Computed Antibody Designs Against a Phage Terminase Small Subunit

Target, the P27 family phage terminase small subunit from Thioalkalivibrio thiocyanodenitrificans (possibly one domain of it): MKNRFAPPETLAAPEADIFVRLRDDFDIQDAPGLVLLHQLCRAHQLAREAREIVAREGLVVDGKAHPLLATIRDAEKQLAATMRQMNFDVEPLQAVGRPPMVA

Starting antibody Fv, heavy chain (H:) and light chain (L:), each numbered sequentially from its first residue: VH: EVQLVESGGGLVKPGGSLRLSCAASGFTLSDYYSNWVRQAPGKGLEWVGRIRRKDSGGPTDYAAPVKGRFTISRDDSKNTLYLQMNSLKSEDTAVYYCTTLGYDDETSDRVNYWGQGTLVTVSS VL: QSVLTQPPSVSGAPGQRVTISCTGSSSNSGGDLLVYWYQQLPGTAPKLIIYGNNKRPSGVPDRFSASKSGPSASLAITGLQAEDEADYYCQSLDLSSFYEDVFGTGTKVTVL

Every structure and every outcome below is a structure prediction model's view of the interface, not a laboratory measurement.

Design 1. The replacement L:F98Q, in CDR-L3, left predicted binding essentially unchanged, so the parent stayed as it was. In the parent, the F98 ring packed on target H44 and R48. Glutamine, polar and without a ring, made no steady contact with the target. Elsewhere, H:D105 gained packing on target M1. The ring's contacts were probably worth little to the interface as a whole.

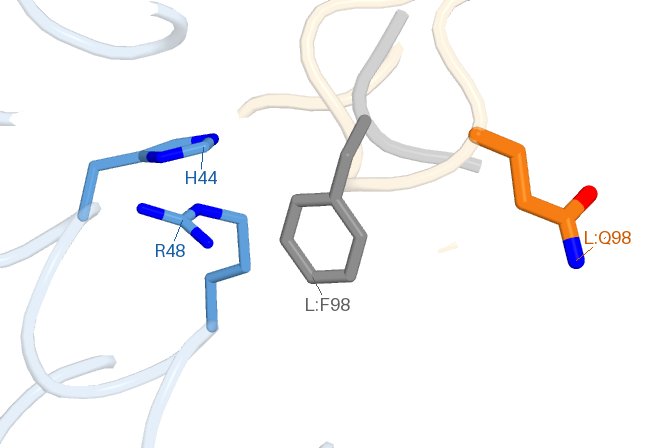
L:F98Q, with target H44 and R48; the old side chain is gray, the new one orange and the target's residues blue. Each close-up shows one of several predicted models, with close polar atoms joined by dashes; the description keeps to bonds found in a majority of the models.

Design 2. H:R110G, in CDR-H3, was combined with L:L95W, in CDR-L3, and the pair came out far behind in the prediction; the parent was kept. In the parent, R110 formed a salt bridge with target D25, packed on D24 and hydrogen-bonded to the backbone of R21, while L95 only grazed I18 and H44. The model did not place the new pair with confidence, so its contacts cannot be read. Glycine has no side chain to replace the arginine's charge, a likely cost, but the tryptophan's share is unknown.

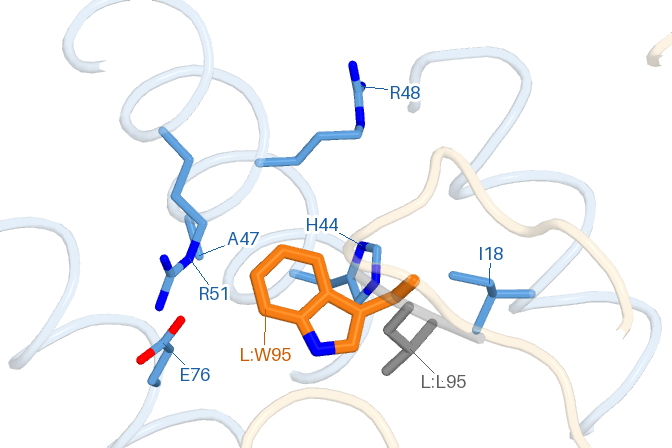
L:L95W laid onto the earlier design's pose, with target I18, H44, A47, R48, R51 and E76.

Design 3. H:D105S, in CDR-H3, was predicted to make no real difference, and the parent carried on. D105 had packed on target R4 and formed a salt bridge with it; the small, uncharged serine came only marginally near M1. H:Y33 also lost its packing on V20, and H:R52 its hydrogen bond to the backbone of A13. In exchange, L:Y36 gained a hydrogen bond to R21, and L:K68 a backbone-to-backbone one with V90. These gains may have offset the lost salt bridge.

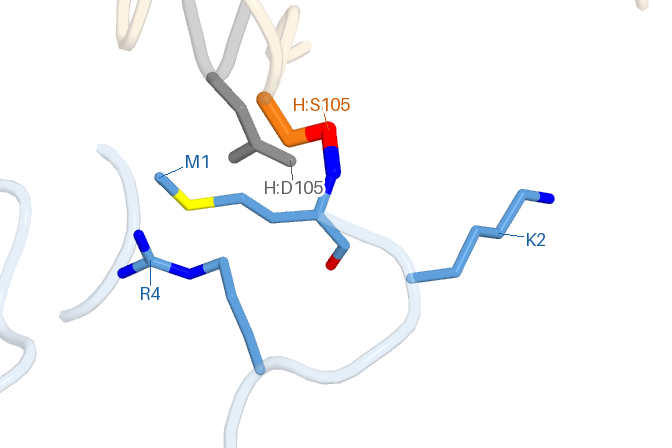
H:D105S, with target M1, K2 and R4.

Design 4. H:Y33W, in CDR-H1, and H:R110Q, in CDR-H3, were made together and underperformed the parent in silico, so neither was adopted. W33 still packed on target D17, and now on R21, but the tyrosine's hydrogen bond to D17 was gone. Q110 kept a hydrogen bond to D25 but, being uncharged, could not keep the arginine's salt bridge. The binder also shifted on the target, and L:D101 lost its salt bridge with R21. The missing positive charge at 110 is a plausible cause, though the two replacements were not separated.

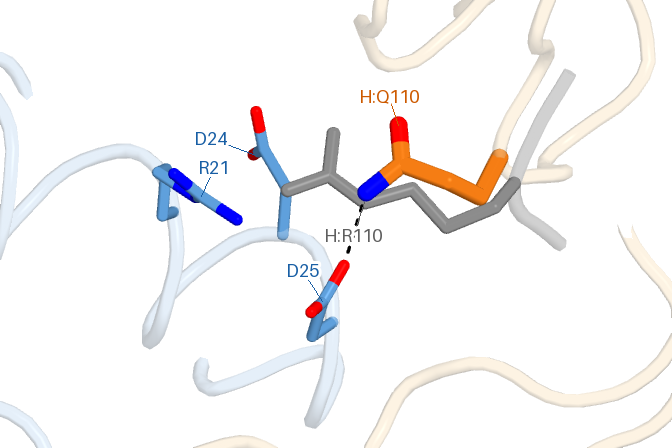
H:R110Q, with target R21, D24 and D25.

Design 5. H:Y103R and H:R110D, both in CDR-H3, brought a large predicted loss, and the parent was retained. Y103 had packed on target R4 and D24 and hydrogen-bonded to D27; R110 had paired with D25. No reliable placement emerged for the new side chains. Aspartate at 110 would put a negative charge where the parent's arginine met acidic D24 and D25, which probably hurt, but the part played by R103 cannot be told apart.

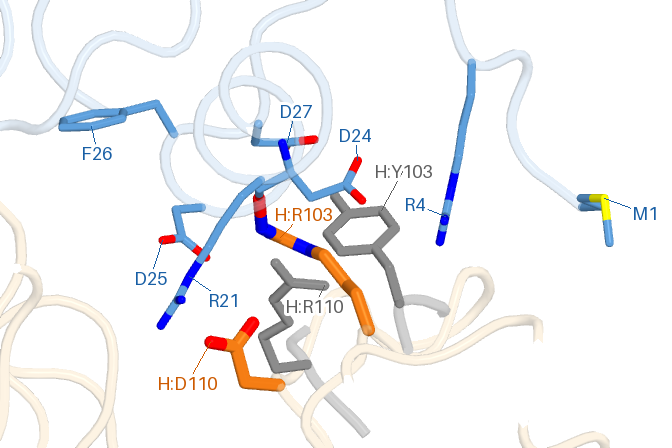
H:Y103R and H:R110D, with target M1, R4, R21, D24, D25, F26 and D27.

Design 6. L:Y51R, at a framework position beside CDR-L2, was predicted to impair binding, and the parent remained in place. Y51 had packed its ring on target D25. The arginine instead hydrogen-bonded to the backbone of D25, with no salt bridge to that acidic residue, and H:R110 lost its packing on D24. The new hydrogen bond apparently did not make up for the lost aromatic packing.

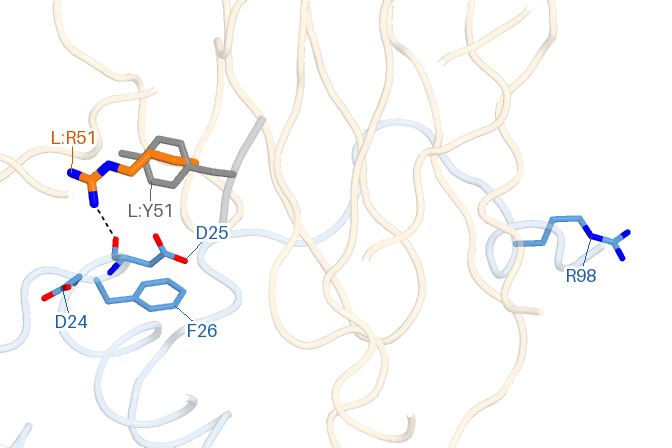
L:Y51R, with target D24, D25, F26 and R98.

Design 7. L:G52N, in CDR-L2, was paired with L:F98L, in CDR-L3; the prediction put this design far behind the parent, which was kept. G52 had lain lightly against target D25 and F26, and F98 had packed on H44 and R48. The model gave no trustworthy arrangement for the replacements. Asparagine adds bulk where glycine had none, so crowding at 52 is a reasonable suspicion, though L98 was changed at the same time.

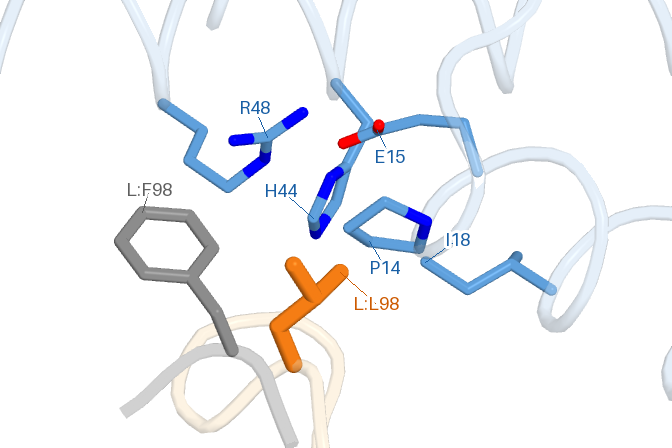
L:F98L, with target P14, E15, I18, H44 and R48.

Design 8. H:Y103V, in CDR-H3, and L:D101Q, in CDR-L3, together gave a predicted result level with the parent, which was not replaced. V103 still packed on target R4 and D24 but lost the tyrosine's hydrogen bond to D27. Uncharged Q101 gave up the salt bridge with R21. The pose moved, and both H:Y33 and H:L101 gained packing on R21, while L:K55 gained packing on D25. These new contacts may have balanced the losses.

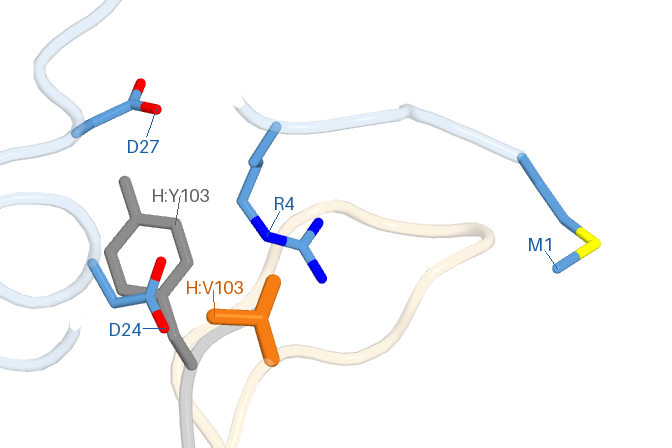
H:Y103V, with target M1, R4, D24 and D27.

Design 9. H:D105A and H:R110D, both in CDR-H3, were far outperformed by the parent in silico, and the parent stood. D105 had formed a salt bridge with target R4, and R110 one with D25. The modelled interface was too uncertain to show what replaced them. Because D105S alone had cost nothing noticeable, the reversed charge at 110 is the likelier culprit, though R110D was never tried by itself.

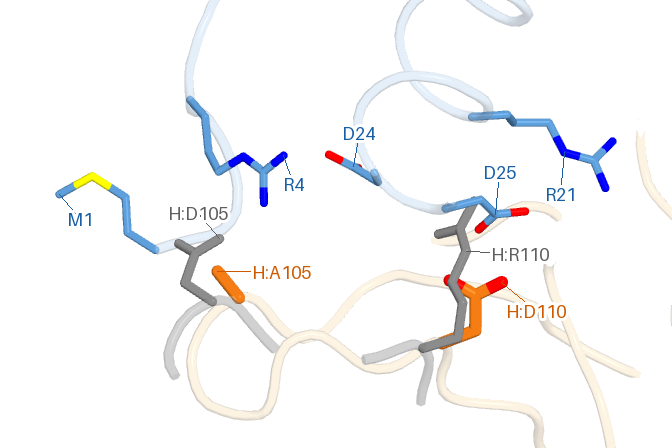
H:D105A and H:R110D, with target M1, R4, R21, D24 and D25.

Design 10. H:S108G, in CDR-H3, and L:K55R, in CDR-L2, came out ahead in the prediction, and this design became the new parent. K55 had packed on target F26. R55 kept that packing, added P92, and hydrogen-bonded to the backbones of D25 and G97. G108 made only slight contacts, with K2, D24, D27 and V96, and L:N54 gained packing on E91. Arginine's larger polar group, able to form several hydrogen bonds, probably helped, but the glycine may have contributed too.

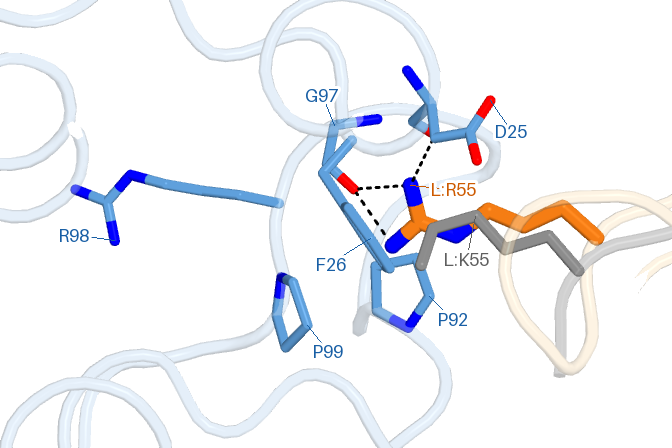
L:K55R, with target D25, F26, P92, G97, R98 and P99.

Design 11. H:R52L, in CDR-H2, was predicted to be about as good as the parent, so the parent was left unaltered. R52 had packed on target A13 and D17 and hydrogen-bonded to the backbone of A13. L52 kept the packing but not the hydrogen bond. H:Y33 lost its hydrogen bond to D17, while L:Y99 gained one there. The retained packing may explain why losing a charged side chain mattered so little.

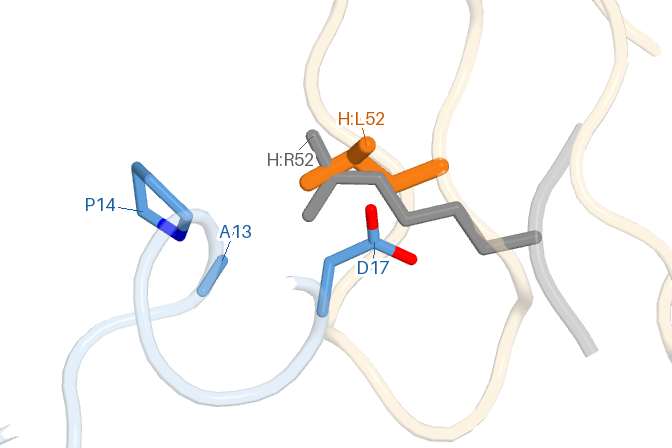
H:R52L, with target A13, P14 and D17.

Design 12. H:G108D, in CDR-H3, and L:L34Y, in CDR-L1, led to a large predicted loss, and the parent was not changed. D108 sat near target D27, negative beside negative. L34 had packed on R21, L22, D25 and F26; Y34 packed on F26 and M83 instead. The pose shifted, and L:N54 lost its hydrogen bond to the backbone of D89 and its packing on E91. Charge repulsion at 108 is one possible reason, but the tyrosine cannot be excluded.

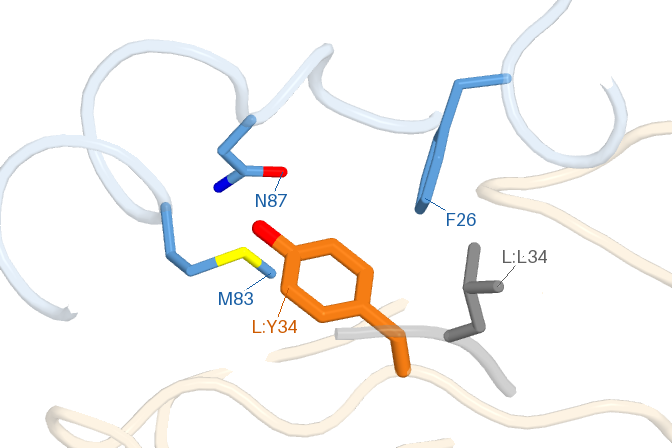
L:L34Y, with the old binder laid onto the new pose and target F26, M83 and N87.

Design 13. H:Y33D, in CDR-H1, and H:R52L, in CDR-H2, were together predicted to improve binding, and both passed into the new parent. Y33 had hydrogen-bonded to target D17 and packed on D17 and V20, whereas D33 placed a negative charge near that same acidic residue. L52 packed on D17, H:P59 gained packing on A13, and L:N54 gained a hydrogen bond to the backbone of V90. R52L alone had been neutral, so the gain seems to need D33. The contacts do not explain why.

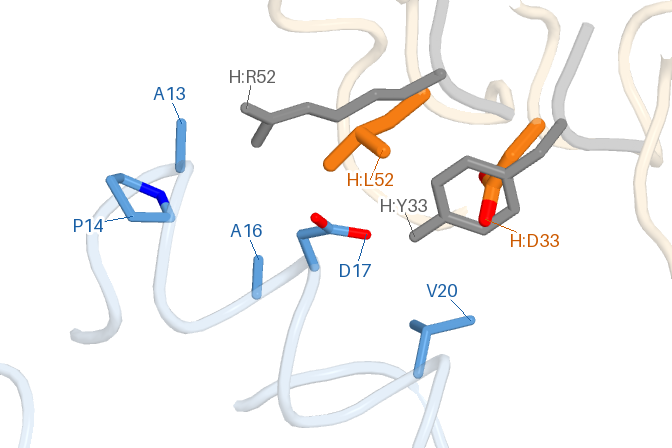
H:Y33D and H:R52L, with target A13, P14, A16, D17 and V20.

Design 14. H:T107K, in CDR-H3, and L:G52D, in CDR-L2, fell far behind in the prediction, leaving the parent in place. T107 had only skimmed target V96, and G52 had lain lightly against D25, F26 and F88. The replacements received no dependable placement. As with asparagine earlier, a side chain at 52 may be too bulky for this spot, though K107 could also have contributed.

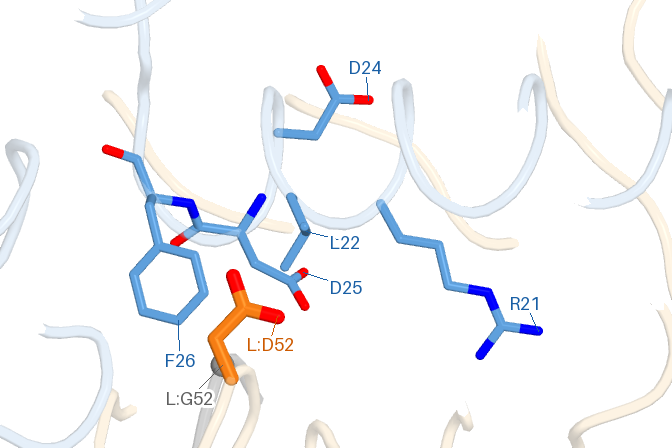
L:G52D laid onto the earlier design's pose, with target R21, L22, D24, D25 and F26.

Design 15. H:N112D, in CDR-H3, brought a predicted gain on its own and was carried forward as the new parent. Neither N112 nor D112 made a steady contact with the target. The only recorded change was that H:L52 gained packing on target A13. The replacement exchanges a neutral side chain for a negative one of similar size, but the contacts do not show why that should help.

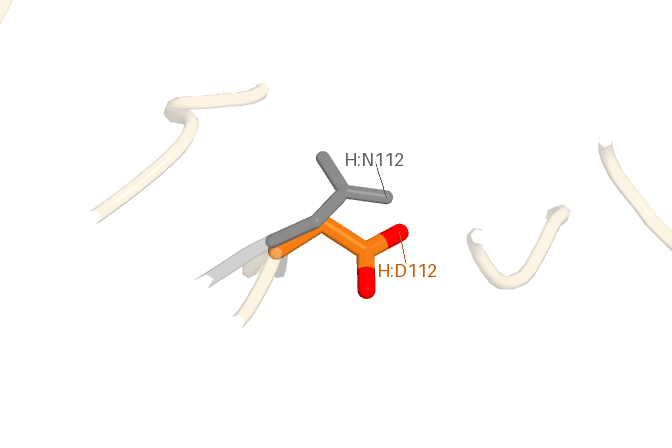
H:N112D, with no target residue close enough to be drawn.

Design 16. L:Y36F, in CDR-L1, and L:Y99V, in CDR-L3, were predicted to weaken binding greatly, and the parent was kept. Y36 had packed on target D25 and hydrogen-bonded to it; Y99 had packed on P14, D17 and I18 and hydrogen-bonded to D17. The model offered no firm pose for the new pair. Both replacements remove a hydroxyl group, and valine also removes a ring, so lost polar contacts are a likely cause, with the two shares unresolved.

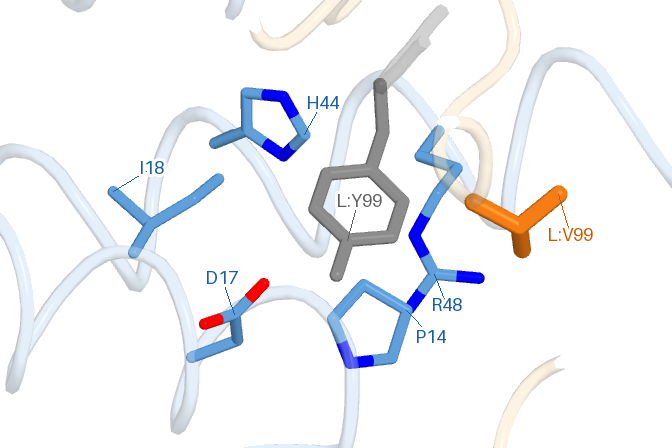
L:Y99V laid onto the earlier design's pose, with target P14, D17, I18, H44 and R48.

The best design overall was design 15, predicted to be far better than the start. It carries H:Y33D, H:R52L, H:S108G, H:N112D and L:K55R: VH: EVQLVESGGGLVKPGGSLRLSCAASGFTLSDYDSNWVRQAPGKGLEWVGRILRKDSGGPTDYAAPVKGRFTISRDDSKNTLYLQMNSLKSEDTAVYYCTTLGYDDETGDRVDYWGQGTLVTVSS VL: QSVLTQPPSVSGAPGQRVTISCTGSSSNSGGDLLVYWYQQLPGTAPKLIIYGNNRRPSGVPDRFSASKSGPSASLAITGLQAEDEADYYCQSLDLSSFYEDVFGTGTKVTVL

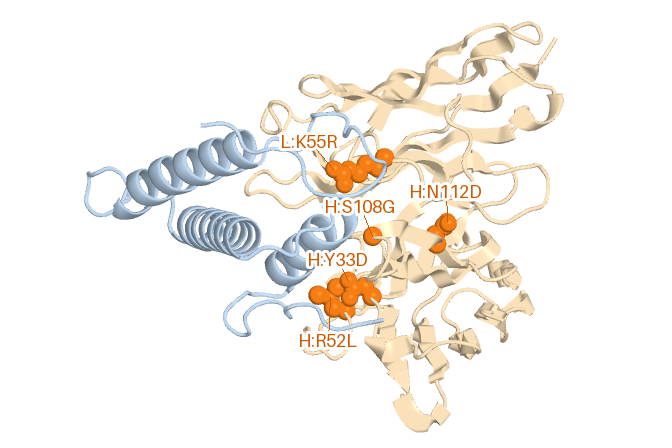
The whole final complex, target pale blue and binder pale orange, with the side chains that differ from the start as orange spheres.

What this target wants from a binder, as far as the predictions favor anything, is a positive charge at H:110, facing target D24 and D25. Glycine, glutamine and aspartate there all fell behind, though always alongside another replacement. Tyrosine is favored at L:51, where arginine alone did worse, and also at L:36 and L:99, which meet D25 and D17, though those two were tested only together. Arginine suits L:55, where it reaches the backbones of D25 and G97, and leucine suits L:34, packing near R21, L22 and F26; both lessons rest on paired changes. Glycine looks best at L:52, since asparagine and aspartate each accompanied a large loss.

Other positions were more forgiving. L:F98Q, H:D105S and H:R52L each changed little alone. Acidic side chains near D24, D25 and D27 are best avoided, but this is no blanket rule: H:D33 sits near D17 in the best design. That replacement and H:N112D are predicted gains to keep, without a contact-based explanation.